Biochemist: What surface does this nanobody cover on its target, an inositol-1-monophosphatase from Actinomycetes?

The target sequence is: MTNLDTQQLLNIARNSAQQAGELAAEMRADGISVESTKSNRLDIVTQADTAVESLIRKQLAAARPDDGFLGEEGDPTDGTSGITWVVDPIDGTVNYLYGSPYYAVSIAATVSEADGRRRTLAGCVFAPELNAEYTATVDQPALLNGRELLVDDQVTLDNALVATGFPYDLTRRDRVLATMAGLAPKIRDFRLNGAASLEICGVADGRLDAFFLWDLPVWDYAAAALIATRAGARVRGGKDSPRTPLLLAAHPRLADAITPHLQH

The starting nanobody is: DVQLVESGGGLVQPGGSLRLSCAASGFTFSDYSMGWFRQAPGKEREFIGSIRWSDGRTFYAVSEKGRFTISRDNSKNTLYLQMNSLRPEDTAVYYCAAKGLVGGEVDLYWGQGTLVTVSS

Computed backbone of the complex, before any changes:
């Protein structure tokens, strides 16, 4: 694989993510700004997810017709090139529903390696209403709007701002609560901002010091995990399967300090 | 038949300006969001920016530094791109596009392109 190939993949991801993000913002402004019932609003969010994924599929197919596609909304497609695009059309859909700007499009170009692991070659996370574009490739540094990102490796556990979230499965929330109870007296504070891709990117750009979450689907982390890694974070988990049992992102020493608390 | 025809391209010196036009027909122009793209030789097509059908709000690619301005005139079915402070790296074929949404599917239409060359 050449540097030109990963830059080509990134350029395709960036172009698609920016247009998809604008479509998501447009659809919310047009549909949610009118008076609506609860069912109307939920229908609009469902339509936005579908339309944004449809746009991304069309653009990726036009640019690279032999690539596969794995997204949250539609059926996966196999390709013949060895590249699979892993896409979350709108990460943070509850935030989107409630009018918050804290949501993003996530697009990753990935390959399956001989051992069955998925490796991300290029990734873009774009938050249209935050004017934030996070990018990385395996060969290039993590960038936010073109500015190079590097984690602050001096943050200790007692000064750490730590993000997490709750899974939809209620039976799995007790583990998060127990973990938070154990960490709360040892850290600066928690954040539960509602968009996993942006939380992981927040570790890369210093808005957060650590992120952890169980059972995260690959489209929520594939791009952001590469971005955090290229910014100097350690990312544990996120190598296999459509879901990771645990994902942790933080600079290496902080990751070591947090890991014993994640054993639930 | 949907038709988008770009015009206004040509040769310009660095630091110069050009105004591109995109004439639209075959659809209700005021119902479509419109966008500009470019493709330099050997490169992927690059998004420049867009303008919404509903309120005329513009959105520019993250890489844009404020040198380009998108506008539309619905009475003339025309989309515009004003390009200022042009540089040699702006040399590309410039395309307009129309984007509509029908039942959760995106309709996307492209023009044929107009060449802009920036060189001394």
């Amino acid at each position: 694989m050449t540097n030109l190939d990963t830059q080509q993949l990134l350029n395709i991801a960036r172009n698609s993510a920016q247009q998809a993000g604008e479509l998501a913002a447009e659809m919310r402004a047009d549909g949610i700004s009118v008076e609506s019932t609860k069912s109307n609003r939920l229908d609009i969010v469902t339509q936005a997810d579908t339309a944004v994924e449809s746009l991304i599929r069309k653009q990726l197919a036009a640019a690279r017709p032999d690539d596969g596609f794995l997204g949250e909304e539609g059926d996966p497609t196999d390709g013949t090139s060895g590249i699979t695009w892993v896409v979350d059309p709108i990460d943070g859909t509850v935030n989107y529903l409630y009018g918050s700007p804290y949501y993003a499009v996530s697009i990753a170009a990935t390959v399956s390696e001989a051992d069955g692991r998925r490796r991300t070659l290029a990734g873009c996370v774009f938050a249209p209403e935050l004017n934030a574009e996070y990018t990385a490739t395996v060969d290039q540094p993590a960038l936010l709007n073109g500015r190079e990102l590097l984690v602050d490796d001096q943050v200790t556990l007692d000064n750490a701002l730590v993000a997490t979230g709750f899974p939809y499965d209620l039976t799995r929330r007790d583990r998060v609560l127990a973990t938070m109870a154990g960490l709360a007296p040892k850290i600066r504070d928690f954040r539960l901002n509602g968009a996993a891709s942006l939380e992981i990117c927040g570790v890369a750009d210093g808005r957060l010091d650590a992120f952890f979450l169980w059972d995260l689907p690959v489209w929520d982390y594939a791009a952001a995990a590469l971005i955090a890694t290229r910014a100097g974070a350690r990312v544990r988990g996120g190598k296999d399967s459509p879901r990771t049992p645990l994902l942790l992102a933080a600079h290496p020493r902080l990751a070591d300090a947090i890991t014993p608390h994640l054993q639930h | 038949d949907v038709q988008l025809v770009e015009s206004g391209g040509g040769l310009v010196q660095p630091g110069g300006s050009l105004r591109l036009s995109c004439a639209a027909s075959g659809f209700t122009f005021s119902d479509y969001s419109m966008g500009w793209f470019r493709q330099a030789p050997g490169k992927e097509r690059e998004f420049i920016g867009s303008i919404r059908w509903s309120d005329g709000r513009t959105f520019y690619a993250v890489s844009e530094k404020g040198r380009f301005t998108i506008s539309r005139d619905n009475s003339k079915n025309t989309l515009y791109l004003q390009m200022n402070s042009l540089r040699p790296e702006d040399t590309a074929v410039y395309y307009c596009a129309a984007k509509g949404l029908v039942g959760g599917e995106v309709d996307l239409y492209w023009g044929q392109g107009t060449l802009v060359t920036v060189s001394s």

Structural biologist: It covers a mostly helical face. One stretch of the target presents Q18, Q19 and the acidic E22, E26 and D30, while another offers S54, L55 and K58. Numbering runs sequentially along each chain, with no antibody scheme. The structures and binding changes all come from a computational model, not from measurement.

Biochemist: The binder's W53, in CDR2, only grazes target E26 and D30. In what direction, if any, would W53->R move binding?

Structural biologist: Upward, in the prediction. R53 forms a salt bridge with target D30, and a positive charge probably suits this acidic patch better than an indole ring. Binder V62 loses its contact with target F126, and binder K99 its salt bridge to target E26, but this variant becomes the running best.

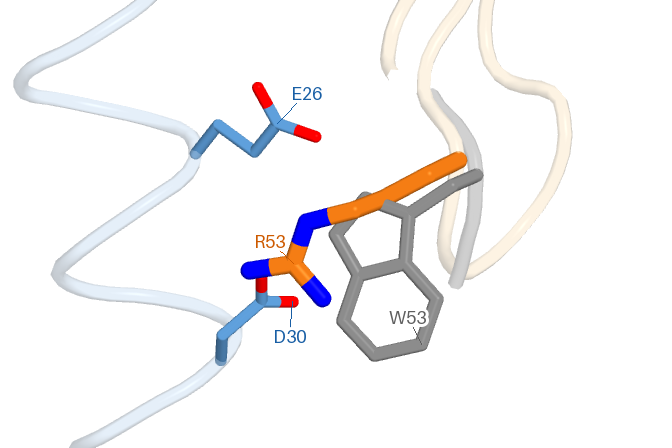
W53->R beside target E26 and D30, with the old side chain gray, the new one orange and target residues blue. Only one of the repeated predictions is pictured each time, with dashes for its possible hydrogen bonds; the text follows the consensus of the predictions, so the two can differ.

Biochemist: Binder S33, in CDR1, hydrogen-bonds to target E26, and R53 pairs with target D30. How do S33->E and R53->E together alter recognition?

Structural biologist: Predicted recognition worsens sharply, with no reliable placement of the binder. Two new carboxylates probably repel the acidic patch, though their effects can't be separated here.

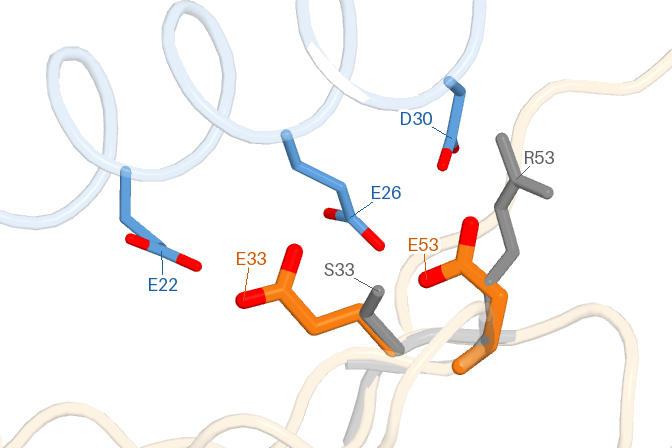
S33->E and R53->E, overlaid on the earlier pose, near target E22, E26 and D30.

Biochemist: In the running best, CDR3's E105 lightly touches target S54 and K58. What's the likely effect of E105->D?

Structural biologist: Likely a large loss in binding, with no dependable pose in the model. Aspartate keeps the charge and is one carbon shorter; such faint contacts don't explain the drop.

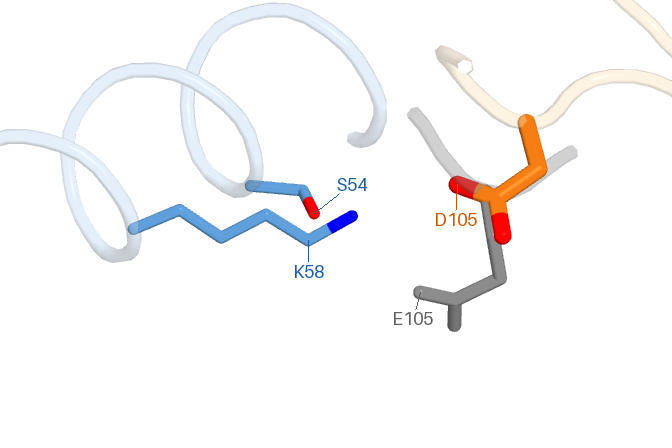
E105->D beside target S54 and K58.

Biochemist: In CDR2, S50 brushes target E22, while R52 forms a salt bridge with it and rests against target E26. What affinity change is expected for S50->D with R52->K?

Structural biologist: A large predicted decrease, and the binding mode becomes uncertain. Aspartate may repel E22, and lysine may not reproduce arginine's broad, flat contact. Either swap could be responsible.

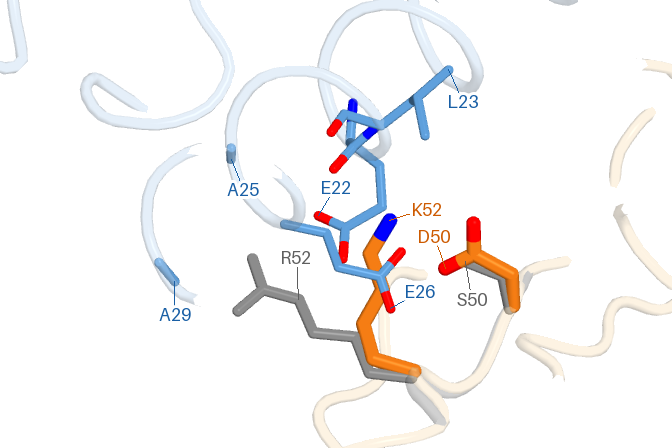
S50->D and R52->K, overlaid on the earlier pose, with target residues including E22 and E26.

Biochemist: CDR2's F59 lies against target Q18, E22 and F126. Is the F59->N variant worse at binding than the running best?

Structural biologist: Yes, it is predicted to be far worse, with no convincing complex. A small polar amide probably can't replace the ring's packing surface.

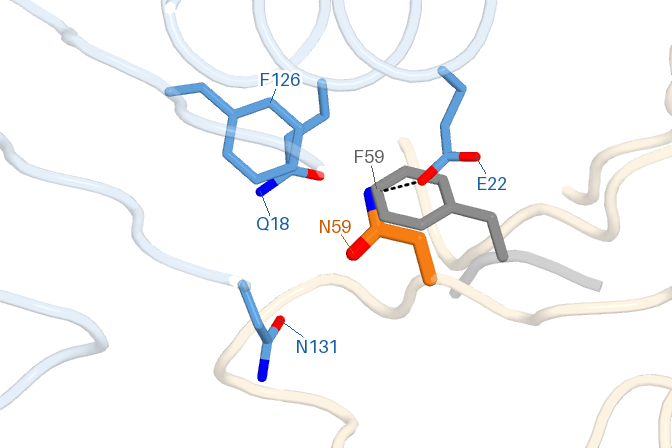
F59->N among target Q18, E22, F126 and N131.

Biochemist: Take S33->E alone, at the binder serine that hydrogen-bonds to target E26. Does binding rise?

Structural biologist: No, predicted binding falls steeply and the pose is unresolved. This swap is damaging even with R53 intact, plausibly because it replaces a small hydrogen-bond donor with a longer acid facing another acid.

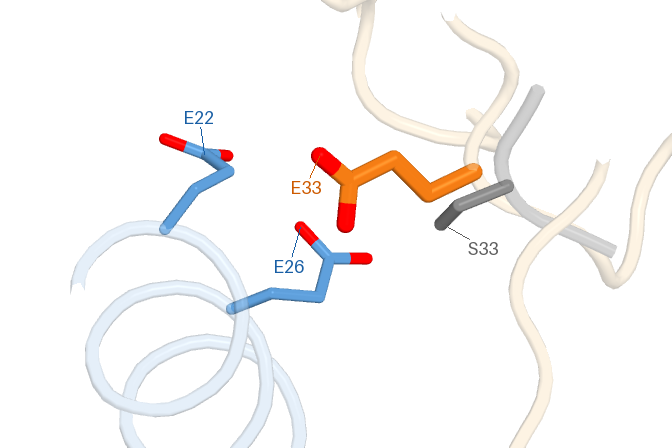
S33->E near target E22 and E26.

Biochemist: Binder S33 bonds to target E26, and CDR3's K99 skims target Q19, L23 and L55. Which way would S33->D with K99->W move binding?

Structural biologist: Far downward in the model, leaving no trustworthy pose. Charge repulsion at binder position 33 and bulk or lost charge at 99 are all candidates.

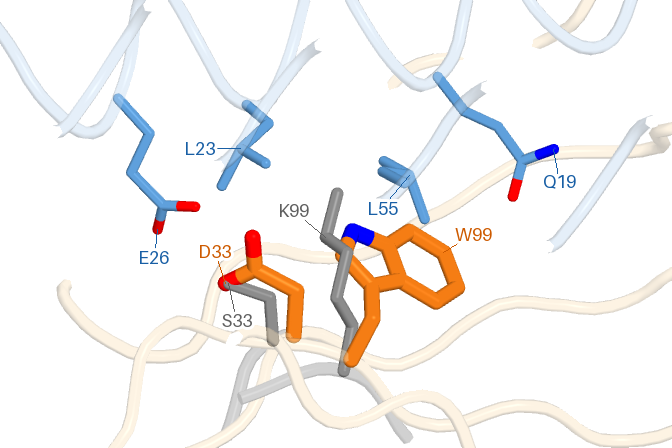
S33->D and K99->W with target Q19, L23, E26 and L55.

Biochemist: Binder S50 makes only marginal contact with target E22. How does S50->H alter recognition?

Structural biologist: Modelled recognition worsens greatly, and the binder has no settled position. There may be too little room for a ring here.

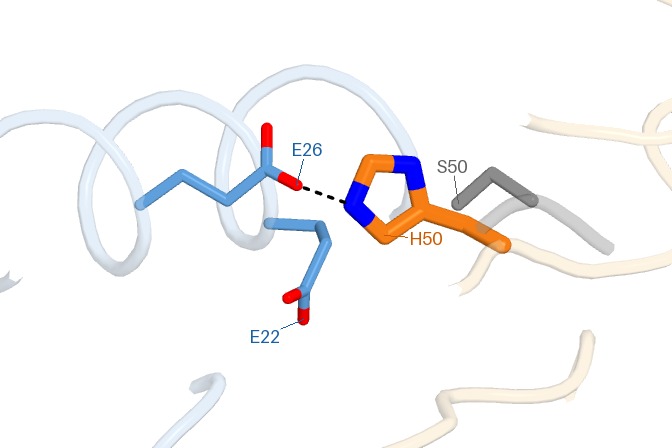
S50->H near target E22 and E26.

Biochemist: What's the likely effect of S33->K, replacing the binder's hydrogen-bonding serine opposite target E26?

Structural biologist: Likely a heavy loss in predicted binding, with no credible pose. Since both glutamate and lysine fare badly, size or hydrogen-bond geometry seems to matter more here than charge.

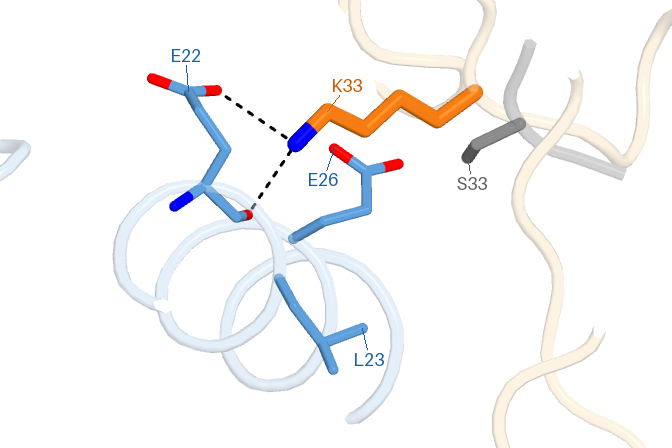
S33->K near target E22, L23 and E26.

Biochemist: What affinity change is expected for F59->I, at the binder ring that meets target Q18, E22 and F126?

Structural biologist: A large decrease is expected, and the interface can't be placed reliably. Hydrophobicity alone seems insufficient, as branched isoleucine lacks the ring's flat face and reach.

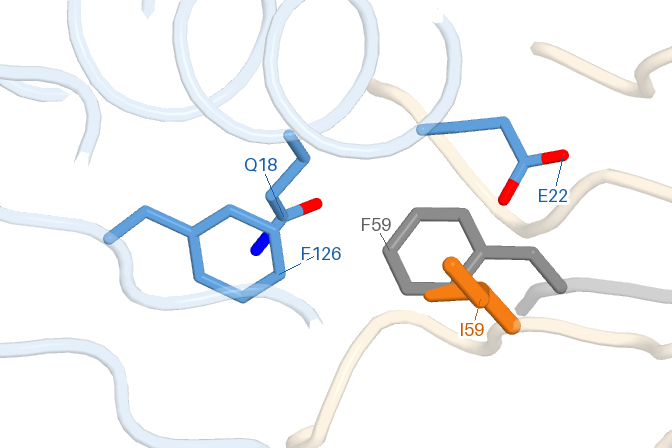
F59->I beside target Q18, E22 and F126.

Biochemist: And F59->Y, at that same contact with target Q18, E22 and F126? Is it worse than the running best?

Structural biologist: Yes, far worse by prediction, again without a firm pose. Tyrosine adds only a hydroxyl, which may crowd the site or be buried without a partner.

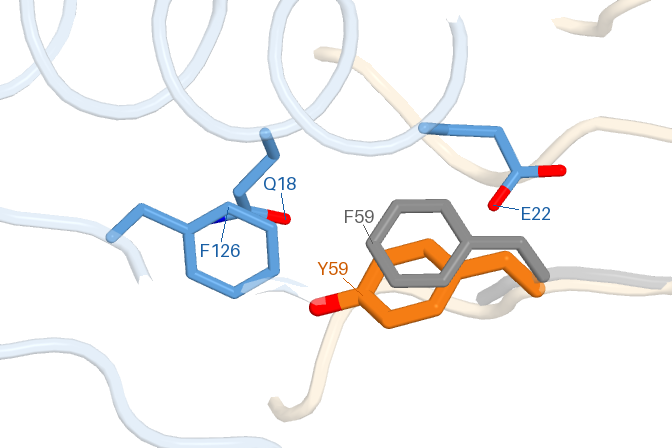
F59->Y, overlaid on the earlier pose, beside target Q18, E22 and F126.

Biochemist: CDR3's V106 sits against target A51 and L55 and has a backbone hydrogen bond with target K58. Does binding rise after V106->Y?

Structural biologist: No, computed binding drops sharply, with no clear bound arrangement. A rigid aromatic ring may be too bulky against this helix.

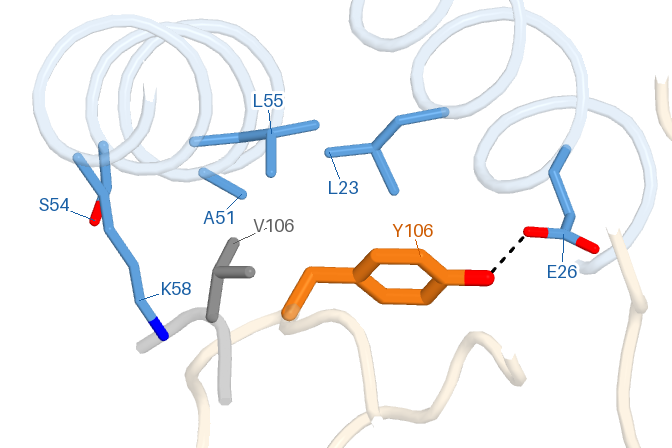
V106->Y with target residues including A51, L55 and K58.

Biochemist: Binder R53 has its salt bridge to target D30, and binder K99 only skims target Q19, L23 and L55. In what direction, if any, would R53->W with K99->W move binding?

Structural biologist: Steeply downward in the prediction, and the model can't place the binder with any assurance. Tryptophan at 53 can't make the salt bridge, and the pair trades two flexible positive side chains for bulky neutral rings near an acidic surface. Both swaps may contribute, but K99->W never appears alone, so its own cost is unknown.

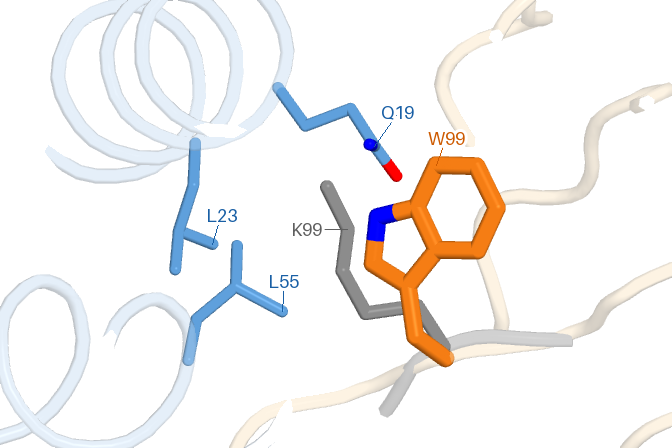
K99->W, overlaid on the earlier pose, beside target Q19, L23 and L55.

Biochemist: Binder E105 just reaches target S54 and K58. How does E105->T alter recognition?

Structural biologist: Predicted recognition is about unchanged. Threonine touches the same pair just as lightly, suggesting the charge contributes little in this setting. The running best keeps E105.

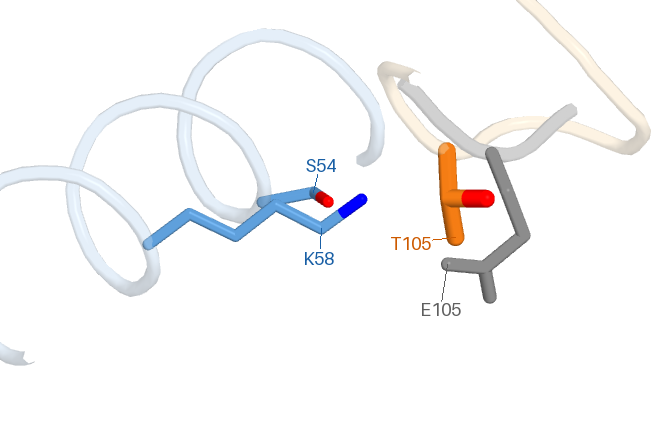
E105->T beside target S54 and K58.

Biochemist: Binder G100, in CDR3, makes no lasting contact with the target. What's the likely effect of G100->V?

Structural biologist: Likely a gain in modelled binding, and V100 joins R53 in the running best. The valine makes no consistent contact either, but other residues in its loop change theirs. Binder K99 regains its salt bridge to target E26 and settles against target L23, and binder D107 gains a salt bridge to target K58, while binder L101 loses its contact with target M27. Valine allows the backbone much less freedom than glycine, so it may hold the loop in a shape that brings those charges together.

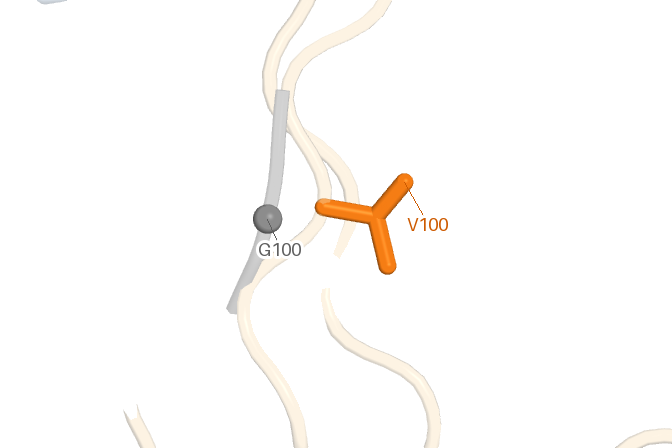
G100->V, with no target residue near enough to be drawn.

Biochemist: In this running best, binder E105 hydrogen-bonds to target S54 and forms a salt bridge with target K58. Binder V106 rests on target A51 and L55, with backbone hydrogen bonds to target S54 and K58. What affinity change is expected for E105->D with V106->M?

Structural biologist: A predicted increase, so both swaps enter the running best. D105 keeps the hydrogen bond and the salt bridge. M106 keeps the backbone bonds and the contact with target L55, and meets target L23 in place of A51. Binder D107 now also lies against target K58, while binder K99 gives up its contact with target L23. Flexible methionine may fit against the two leucines in a way that rigid tyrosine can't. E105->D alone is strongly unfavorable in the G100 background, so its effect seems to depend on its neighbours, and neither swap can be given the credit separately.

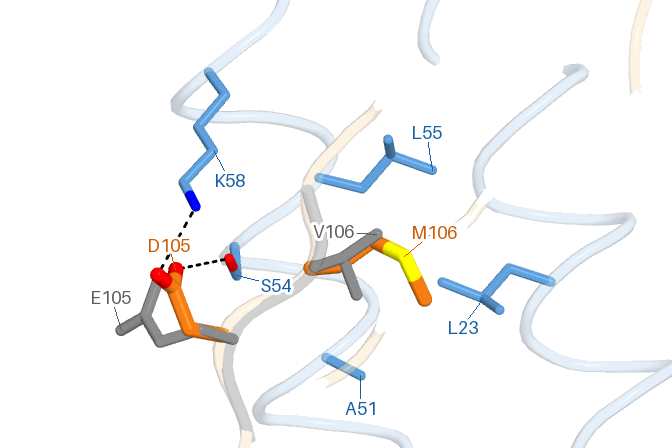
E105->D and V106->M with target L23, A51, S54, L55 and K58.

Biochemist: Binder S50 still only brushes target E22. Is the S50->T variant worse at binding than the running best?

Structural biologist: Yes, it is predicted to be far worse, with no well-defined complex, so the serine stays. Threonine keeps the hydroxyl and adds just a methyl group. Together with the histidine result, that suggests very little spare room, though the faint target contact doesn't account for so large a loss.

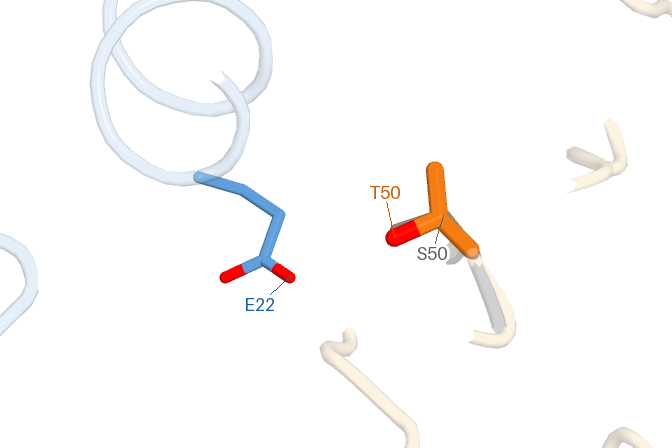
S50->T, overlaid on the earlier pose, beside target E22.

Biochemist: Which design is best overall?

Structural biologist: The one carrying W53->R, G100->V, E105->D and V106->M. It is predicted to bind far better than the starting nanobody, and its interface is modelled with confidence.

Its sequence is: DVQLVESGGGLVQPGGSLRLSCAASGFTFSDYSMGWFRQAPGKEREFIGSIRRSDGRTFYAVSEKGRFTISRDNSKNTLYLQMNSLRPEDTAVYYCAAKVLVGGDMDLYWGQGTLVTVSS

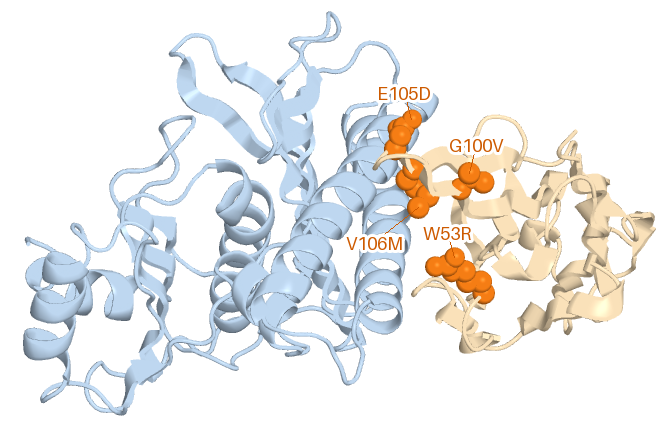
The whole final complex, with the target pale blue, the binder pale orange and the side chains that differ from the start as orange spheres.

Biochemist: So what does this target want from a binder?

Structural biologist: The predictions favor positive charges and small hydrogen-bond donors along the target's acidic stretch. Binder R52, K99 and R53 pair with target E22, E26 and D30 respectively, while binder S33 hydrogen-bonds to target E26 and binder S54 to target D30. At target K58 the charges are reversed, with binder D105 and D107 supplying the acids.

For packing, they favor phenylalanine at binder position 59, against target Q18, E22 and F126, and a non-aromatic hydrophobic side chain at 106, where methionine meets target L23 and L55. Valine is preferred to glycine at binder position 100, probably for the shape it gives the loop. The binder's framework residues F37, E44, F47 and V62 also make contacts, though no variant tests them.

The predictions argue against a long charged residue of either sign at binder position 33, enlarging S50, putting tyrosine at 106, and replacing F59, even with tyrosine. Every variant that adds an acid opposite the acidic stretch also fares badly, as do both that carry tryptophan at 99, though that swap is only seen alongside another.